# Side-chain swaps in a nanobody against a DUF4286 protein

The target is a DUF4286 domain-containing protein from Sphingobacteriaceae.

Target sequence: MLLFNVTVIVEEASAADWLSWMKEVHIPQLMETESFVSHRLLKIVDSPNEGVSYCVQFIAESEEKHQSFLALHEKQFIADIYAKYPNKLVVFSTLMEFVA

Starting nanobody: EVQLVESGGGLVQPGGSLTLSCAASGFTFSTSDMAWYRQAPGKKRELVAGISRDGYPQYMDSVKGRFTISRDNAKNSVYLQMNSLRAEDTAVYYCATITVTLDDDGDYFSFEFLWGQGTLVTVSS

Co-folded model of the target and the binder:
Amino acid sequence: MLLFNVTVIVEEASAADWLSWMKEVHIPQLMETESFVSHRLLKIVDSPNEGVSYCVQFIAESEEKHQSFLALHEKQFIADIYAKYPNKLVVFSTLMEFVA
Amino acid sequence: EVQLVESGGGLVQPGGSLTLSCAASGFTFSTSDMAWYRQAPGKKRELVAGISRDGYPQYMDSVKGRFTISRDNAKNSVYLQMNSLRAEDTAVYYCATITVTLDDDGDYFSFEFLWGQGTLVTVSS
């Protein structure tokens, strides 16, 4: 199993709008590609940084589905976040594999 | 061990320019997103600029048009060109990245914001 982690640090004034759009529009659109079997959305508490930090994690069952996601969807998913909120946020993404 | 080493800070007059550098080691730099943060005394670290692993830059409004972030994957380095400096740009500047770790089941995870010792930029007449 693989995990695609997306961490977003968003300026405070845009955070509520960004969160609503992610939950209601952008995450559901990604889940419709069937690249992932589950997701979770978390807020990072007690951050030393100004702004609001969120993490969304997508779990893929197979390496094949993840490779298809990288080829077809990842760049657009990240690009759409930046296009919707220009100069309001920064995105860090990390691919991880479960060790077992 | 992950290390980030910032350099290039100094004293500069308002309207002046500086170039900051960050040398990275101990992780796969070419697949990591990177950022510059700054911290004025008594304040939280604030995001200044970010750059994706593919080279796409992003700037906060306070620095857009004045600062340029770039990266050189062959040198494991990220740079911040700062122009038209103002007194409010005075801060310690940090090169940064984020790591995430999970247990085998994905029930436990941790986030770590990683940065170096920083480099001081002072903008003063």

All structures and binding changes here come from computer predictions for each variant, not from measurements.

## Round 1: L102V/F109P

With L102V/F109P, predicted affinity for the target stays put. In the binder's CDR3 loop, Leu102 lies against target Leu3, Met96 and Phe98, whereas the shorter valine only grazes Met96. Proline at 109 trades the phenylalanine's contacts with target Arg40 and Leu42 for Gln57. The lost packing appears dispensable, and the starting design remains the parent, on which the next swaps are made.

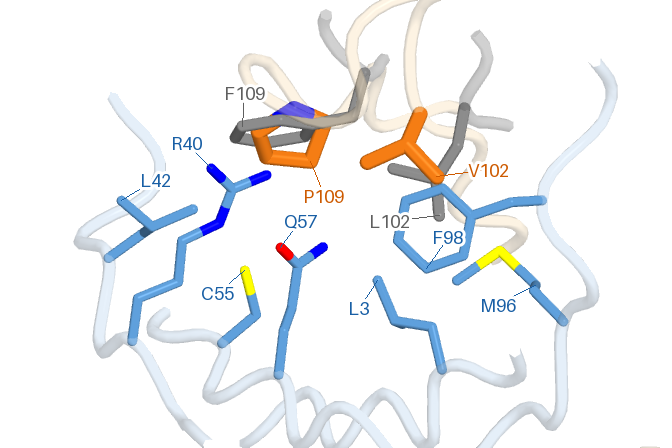
L102V/F109P is shown near target Leu3, Arg40, Leu42, Gln57, Met96 and Phe98, with old side chains gray, new ones orange and target residues blue. Each close-up shows one of several predicted models, with close polar atoms joined by dashes; the text follows the consensus of the predictions, so the two can differ.

## Round 2: L102V/D105S

L102V/D105S is a predicted non-event for binding. Binder Val102 again makes only glancing contact, and nearby position 105 skims target Phe98 as either aspartate or serine. Neither bulk at 102 nor charge at 105 seems essential. The parent is unchanged.

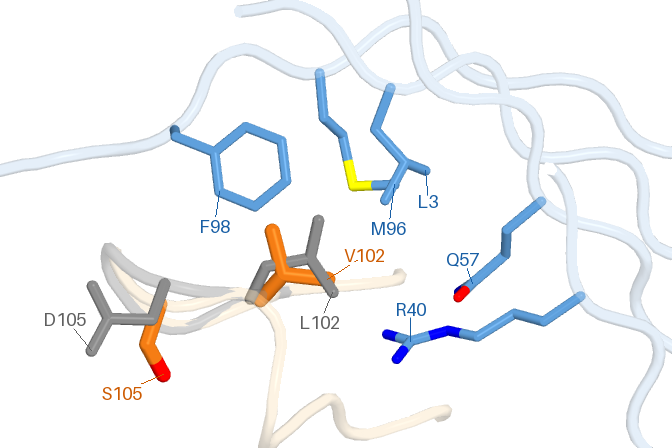
L102V/D105S is shown with target Leu3, Met96 and Phe98.

## Round 3: D33Q/D105W

D33Q/D105W, compared with the parent, is predicted to reduce affinity. Binder Asp33, in CDR1, rests against target Phe92 and hydrogen-bonds to the backbone of Ser93, while binder Asp105 is peripheral. The variant cannot be placed reliably on the target, so its contacts are unknown. The longer glutamine may fit poorly against the target strand, but the tryptophan could also contribute. Both swaps are dropped.

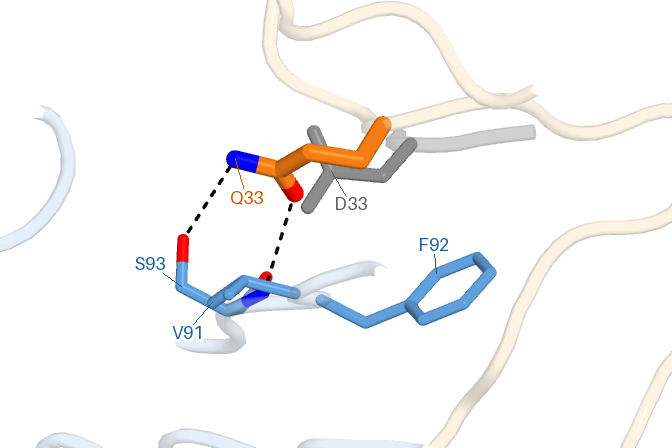
D33Q is shown with target Val91, Phe92 and Ser93.

## Round 4: Q58S/G106W

With Q58S/G106W, affinity is expected to hold steady. In CDR2, Ser58 keeps the glutamine's contact with target Tyr82 and adds a hydrogen bond to the backbone of Leu89. In CDR3, Trp106 retains the glycine's backbone bond to target Arg40 and lays its ring against Arg40, Ile59 and Phe98. Elsewhere, binder Leu102 and Trp115 lose contact with target Met96 and Pro48, respectively, perhaps offsetting the additions. The parent stays.

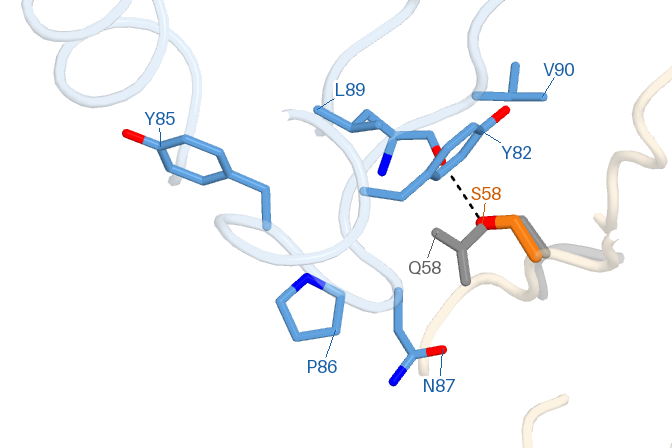
Q58S is shown with target Tyr82, Asn87 and Leu89.

## Round 5: A35I/F113I

A35I/F113I makes no appreciable difference to modelled binding. CDR1 position 35 meets target Phe92 with either side chain. In CDR3, Phe113 contacts target Ile44, but isoleucine only brushes Asn49. In the binder's framework, Leu47 gains target Ile9 while Trp115 loses target Pro48. The swaps may be individually neutral or may cancel, and neither is kept.

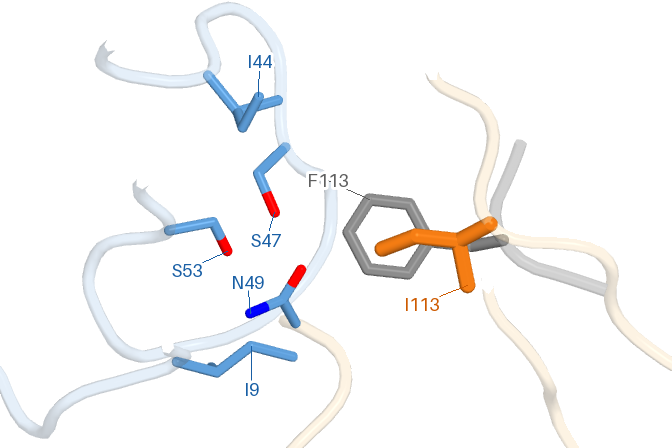
F113I is shown with target Ile9, Ile44 and Asn49.

## Round 6: R53K/Q58N

R53K/Q58N, compared with the parent, is predicted to enhance affinity. Both swaps lie in CDR2. Lys53 preserves the arginine's salt bridge to target Glu74 and its hydrogen bonds to Ser93. Binder Asn58, one methylene shorter than glutamine, still meets target Tyr82 and now bonds to the backbone of Leu89. Binder Leu102 and Trp115 lose their contacts with target Met96 and Pro48.

The new hydrogen bond is a plausible benefit, but serine forms it in round 4 without a net gain, so neither swap can take sole credit. This variant becomes the parent.

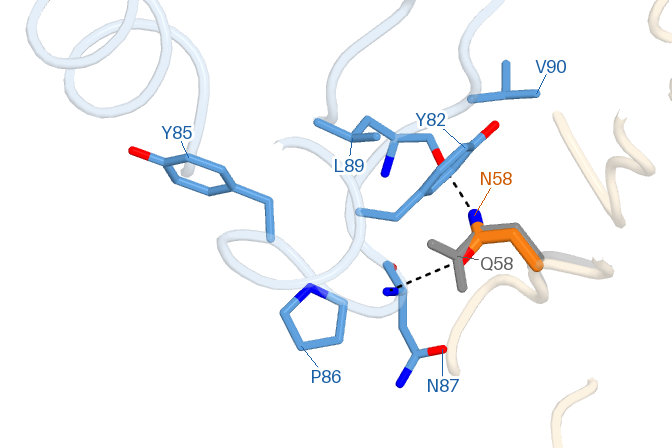
Q58N is shown with target Tyr82, Asn87 and Leu89.

## Round 7: T97L

With T97L, affinity is expected to decrease. Thr97, at the base of CDR3, lightly touches target Phe92, and leucine finds no lasting contact. Binder Lys53 also loses its bond to the backbone of target Ser93, which suggests that the larger side chain disturbs the seating of neighboring loops. The swap is discarded.

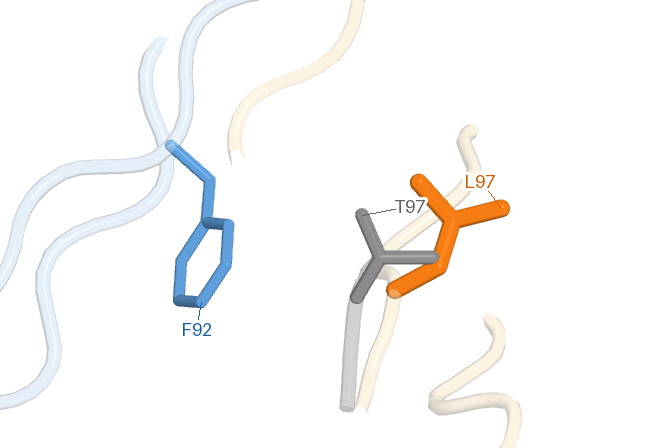
T97L is shown with target Phe92.

## Round 8: V100I

V100I is computed to be neutral for binding. Both branched side chains fit against target Asn5 and Met96 from CDR3. Binder Lys53 loses its salt bridge to target Glu74 as binder Asp54 gains one to target Lys75. Similarly, CDR3 recovers Leu102's contact with target Met96 but gives up Phe109's with target Arg40. These exchanges may balance, and the parent keeps valine.

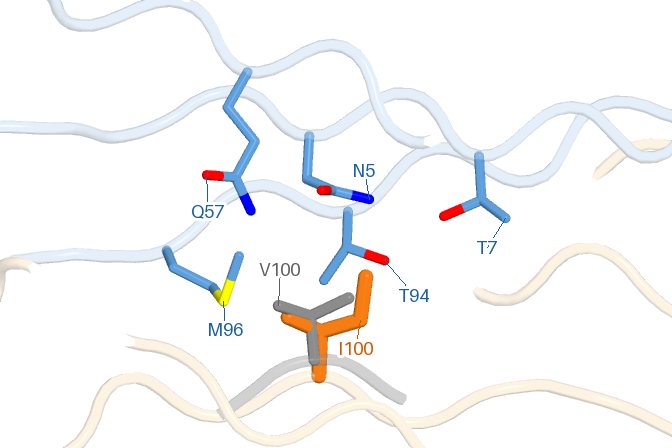
V100I is shown with target Asn5 and Met96.

## Round 9: D33Y

D33Y, compared with the parent, is predicted to reduce affinity sharply. No dependable bound arrangement emerges, and here a single swap is responsible. A bulky aromatic ring probably cannot reproduce the small aspartate's fit against target Phe92 and its bond to the Ser93 backbone. The parent keeps Asp33.

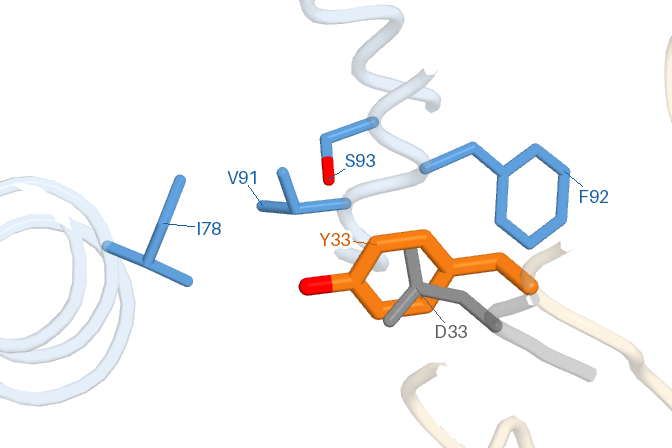
D33Y is shown with target Ile78, Phe92 and Ser93.

## Round 10: F113V

With F113V, predicted affinity falls. In the current parent, Phe113 rests on target Ile9, a hydrophobic partner that valine seems too short to reach, since it makes no persistent contact. Binder Lys53 also loses its bond to the target Ser93 backbone, and binder Trp115 leaves target Asn49. The swap is not kept.

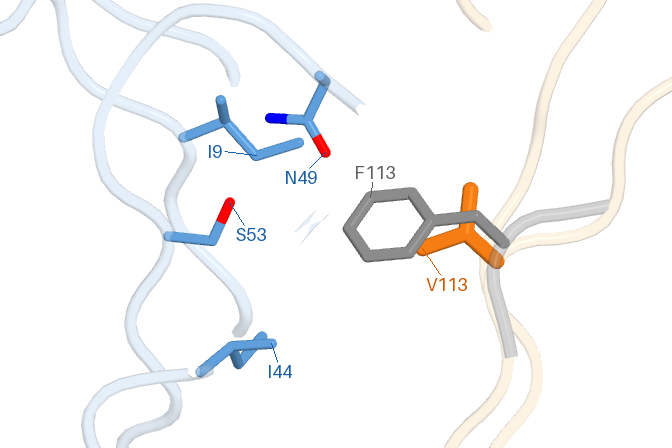
F113V is shown with target Ile9, Ile44 and Asn49.

## Round 11: F109P

F109P alone is a predicted non-event for binding. Proline retains the phenylalanine's contacts with target Leu42 and Gln57 but not Arg40, which instead bonds to the backbone of binder Asp107. As in round 1, an aromatic ring seems unnecessary here. The parent is unchanged.

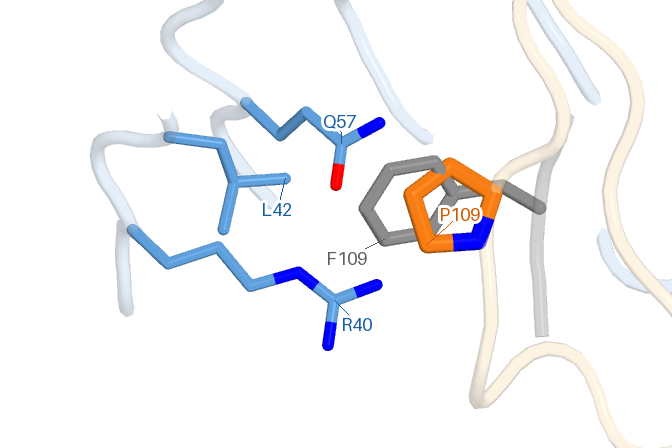
F109P is shown with target Arg40, Leu42 and Gln57.

## Round 12: N58Q/V100T

N58Q/V100T, relative to the parent, is predicted to lower affinity. Binder Gln58 still meets target Tyr82, but it also touches Asn87 and bonds to that residue's backbone instead of Leu89's. Binder Thr100, more polar than valine, keeps target Met96 and loses Asn5. The salt bridge to target Glu74 and the packing against Arg40 also disappear, although binder Tyr56 gains target Tyr82. Either swap could be responsible, and both are dropped.

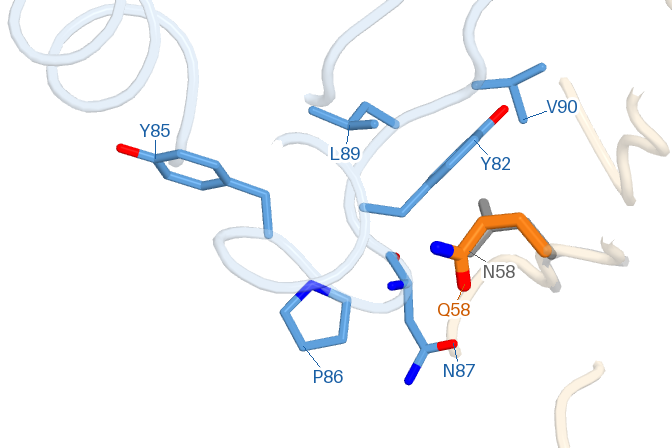
N58Q is shown with target Tyr82, Asn87 and Leu89.

## Round 13: F113H

With F113H, affinity is expected to decline. Histidine exchanges hydrophobic contact with target Ile9 for a hydrogen bond to Asn49. The binder also loses its salt bridge to target Glu74 and its packing against Phe98 and Arg40. A polar bond, which must compete with water, apparently does not make up for these losses. The parent keeps Phe113.

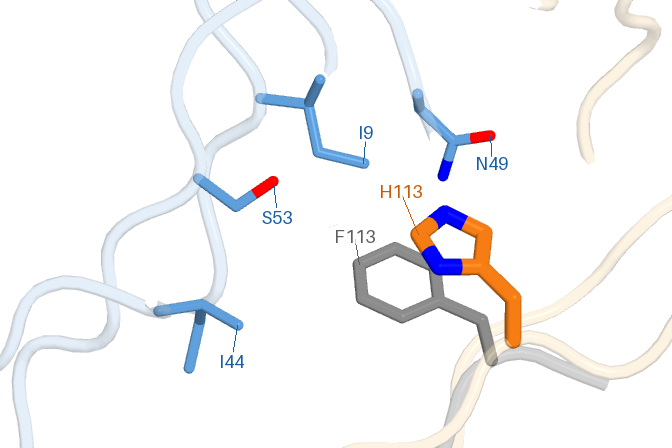
F113H is shown with target Ile9, Ile44 and Asn49.

## Round 14: D33V/N58M

D33V/N58M is a large predicted loss for binding. The complex is too uncertain to assign contacts. In the parent, Asp33 and Asn58 bond to the target backbone at Ser93 and Leu89, and nonpolar side chains are ill suited to that role. Round 9 makes position 33 a suspect without clearing the methionine. Neither swap is carried forward.

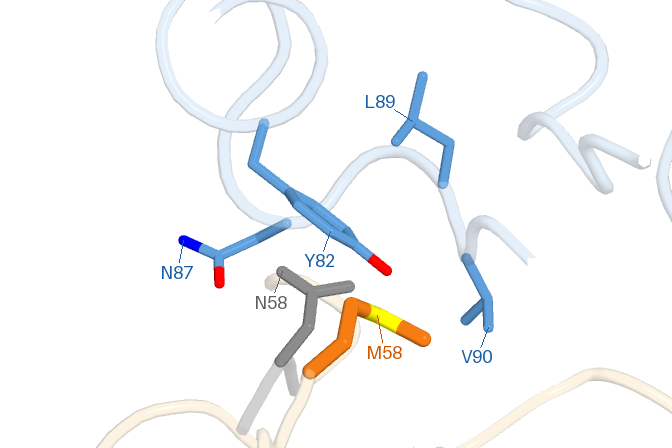
N58M is shown with target Tyr82, Asn87 and Leu89.

## Round 15: M34W

M34W, compared with the parent, is predicted to preserve affinity. This CDR1 position only skims target Phe92 with either side chain, so the added bulk brings no new contact. Binder Lys53 loses its salt bridge to target Glu74 at no evident cost, suggesting that the bridge is not decisive. The parent stays.

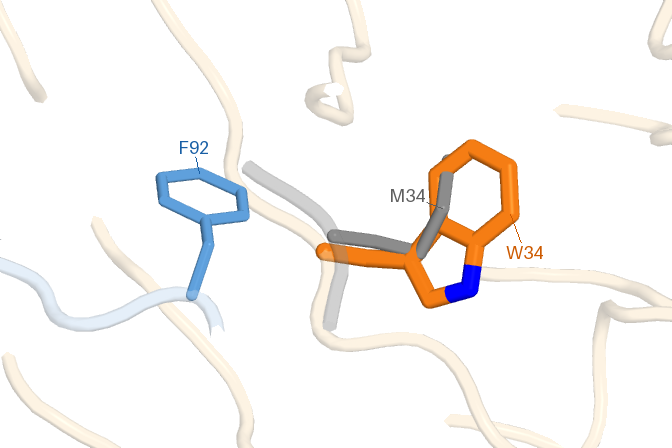
M34W is shown with target Phe92.

## Round 16: Y59S

With Y59S, affinity is expected to increase. Tyr59, in CDR2, hardly reaches target Asn87, whereas serine bonds to it through the binder's backbone. Binder Leu47, Asp54 and Tyr56 also gain contacts with target Ile9, Lys75 and Tyr82, respectively. Removing the large ring may let this face of the nanobody settle more closely, so that a smaller residue yields more contact. This variant becomes the parent.

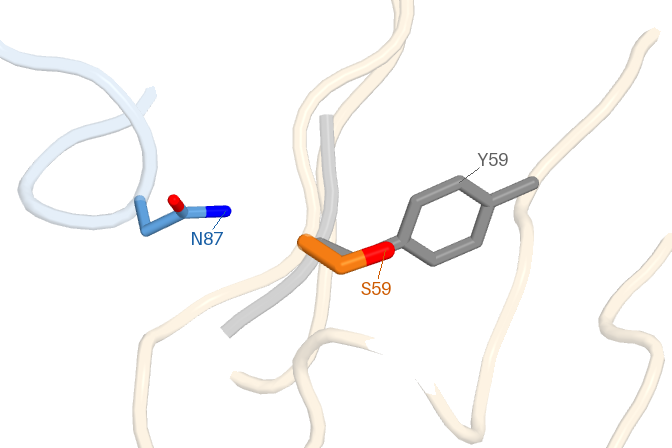
Y59S is shown with target Asn87.

## Round 17: D33N/S59Y

D33N/S59Y is a heavy loss for computed binding. The variant has no reliable placement, so the parent's bonds to target Ser93 and Asn87 cannot be traced. Restoring binder Tyr59 merely recreates the previous parent, which does form a defined complex, so the further damage points to D33N. Asparagine is nearly the size of aspartate, implying that the carboxylate's charge or hydrogen-bond accepting pattern matters. Both swaps are discarded.

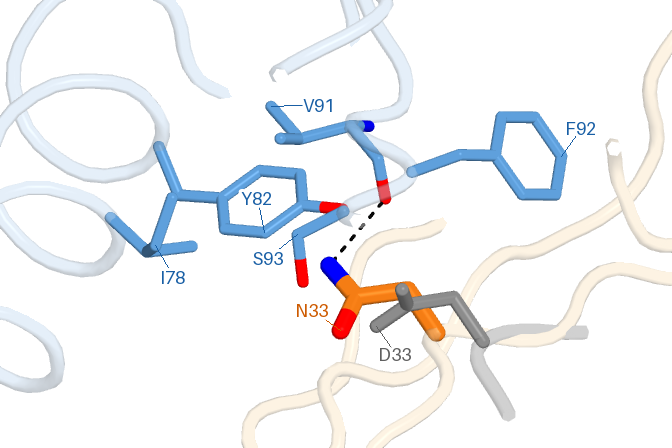
D33N is shown with target Val91, Phe92 and Ser93.

## Round 18: S52Q/F111V

S52Q/F111V, compared with the parent, is predicted to enhance affinity. In CDR2, Ser52 has no stable partner, while the longer glutamine reaches target Tyr82. In CDR3, Val111 keeps the phenylalanine's contact with target Ile44 but gives up Thr7. Binder Asp54 also leaves target Lys75. Fuller coverage of target Tyr82 may explain the gain, though neither swap is tested alone. Both are kept.

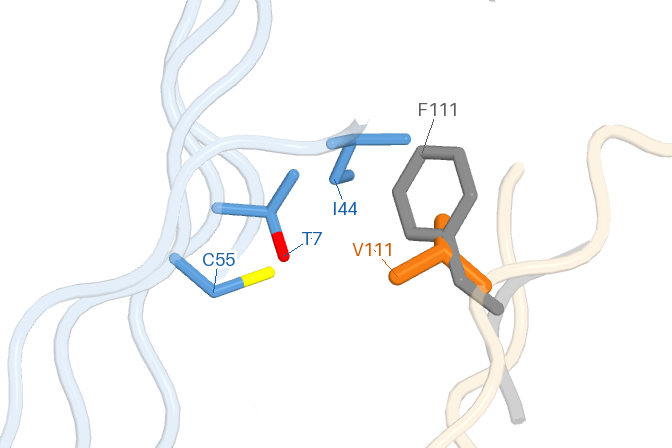
F111V is shown with target Thr7, Ile44 and Cys55.

## The resulting design: S52Q/R53K/Q58N/Y59S/F111V

The round 18 variant is the best of the series, with predicted binding far better than that of the starting nanobody and a confidently modelled interface.

Final nanobody: EVQLVESGGGLVQPGGSLTLSCAASGFTFSTSDMAWYRQAPGKKRELVAGIQKDGYPNSMDSVKGRFTISRDNAKNSVYLQMNSLRAEDTAVYYCATITVTLDDDGDYFSVEFLWGQGTLVTVSS

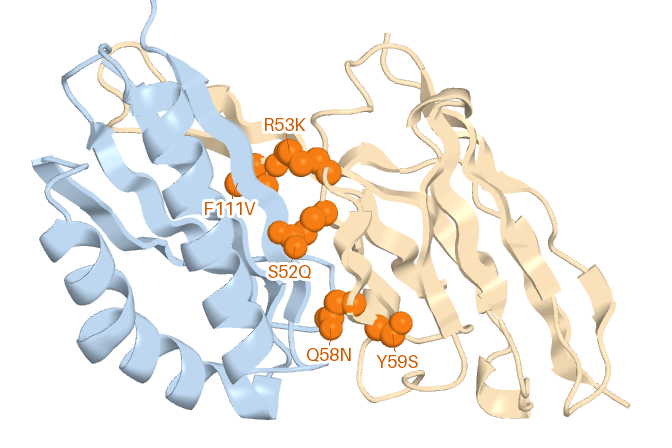
The whole final complex is shown with the target pale blue, the binder pale orange and the side chains that differ from the start as orange spheres.

## What this target wants from a binder

The predictions most strongly favor aspartate at binder position 33, against target Phe92 and the Ser93 backbone. In CDR2 they favor polar residues that can bond to exposed target backbone or cover Tyr82. Binder Lys53 engages target Ser93, binder Asn58 bonds to target Leu89, and a small serine at 59 accompanies a backbone bond to target Asn87. Binder Gln52, Tyr56 and Asn58 gather around the target's Tyr82 ring.

CDR3 supplies mainly hydrophobic contact. The favored arrangement has phenylalanine at 113 against target Ile9, valine or isoleucine at 100 against target Asn5 and Met96, and valine at 111, tested only alongside binder Gln52, against target Ile44. Binder positions 102, 106 and 109 tolerate the swaps tried but show no benefit.

The predictions argue against replacing binder Asp33, even with asparagine, against leucine at 97, and against valine or histidine at 113. Added bulk at 34 or 106 brings no predicted gain, so a close fit along the target's strands appears to count for more than side-chain size.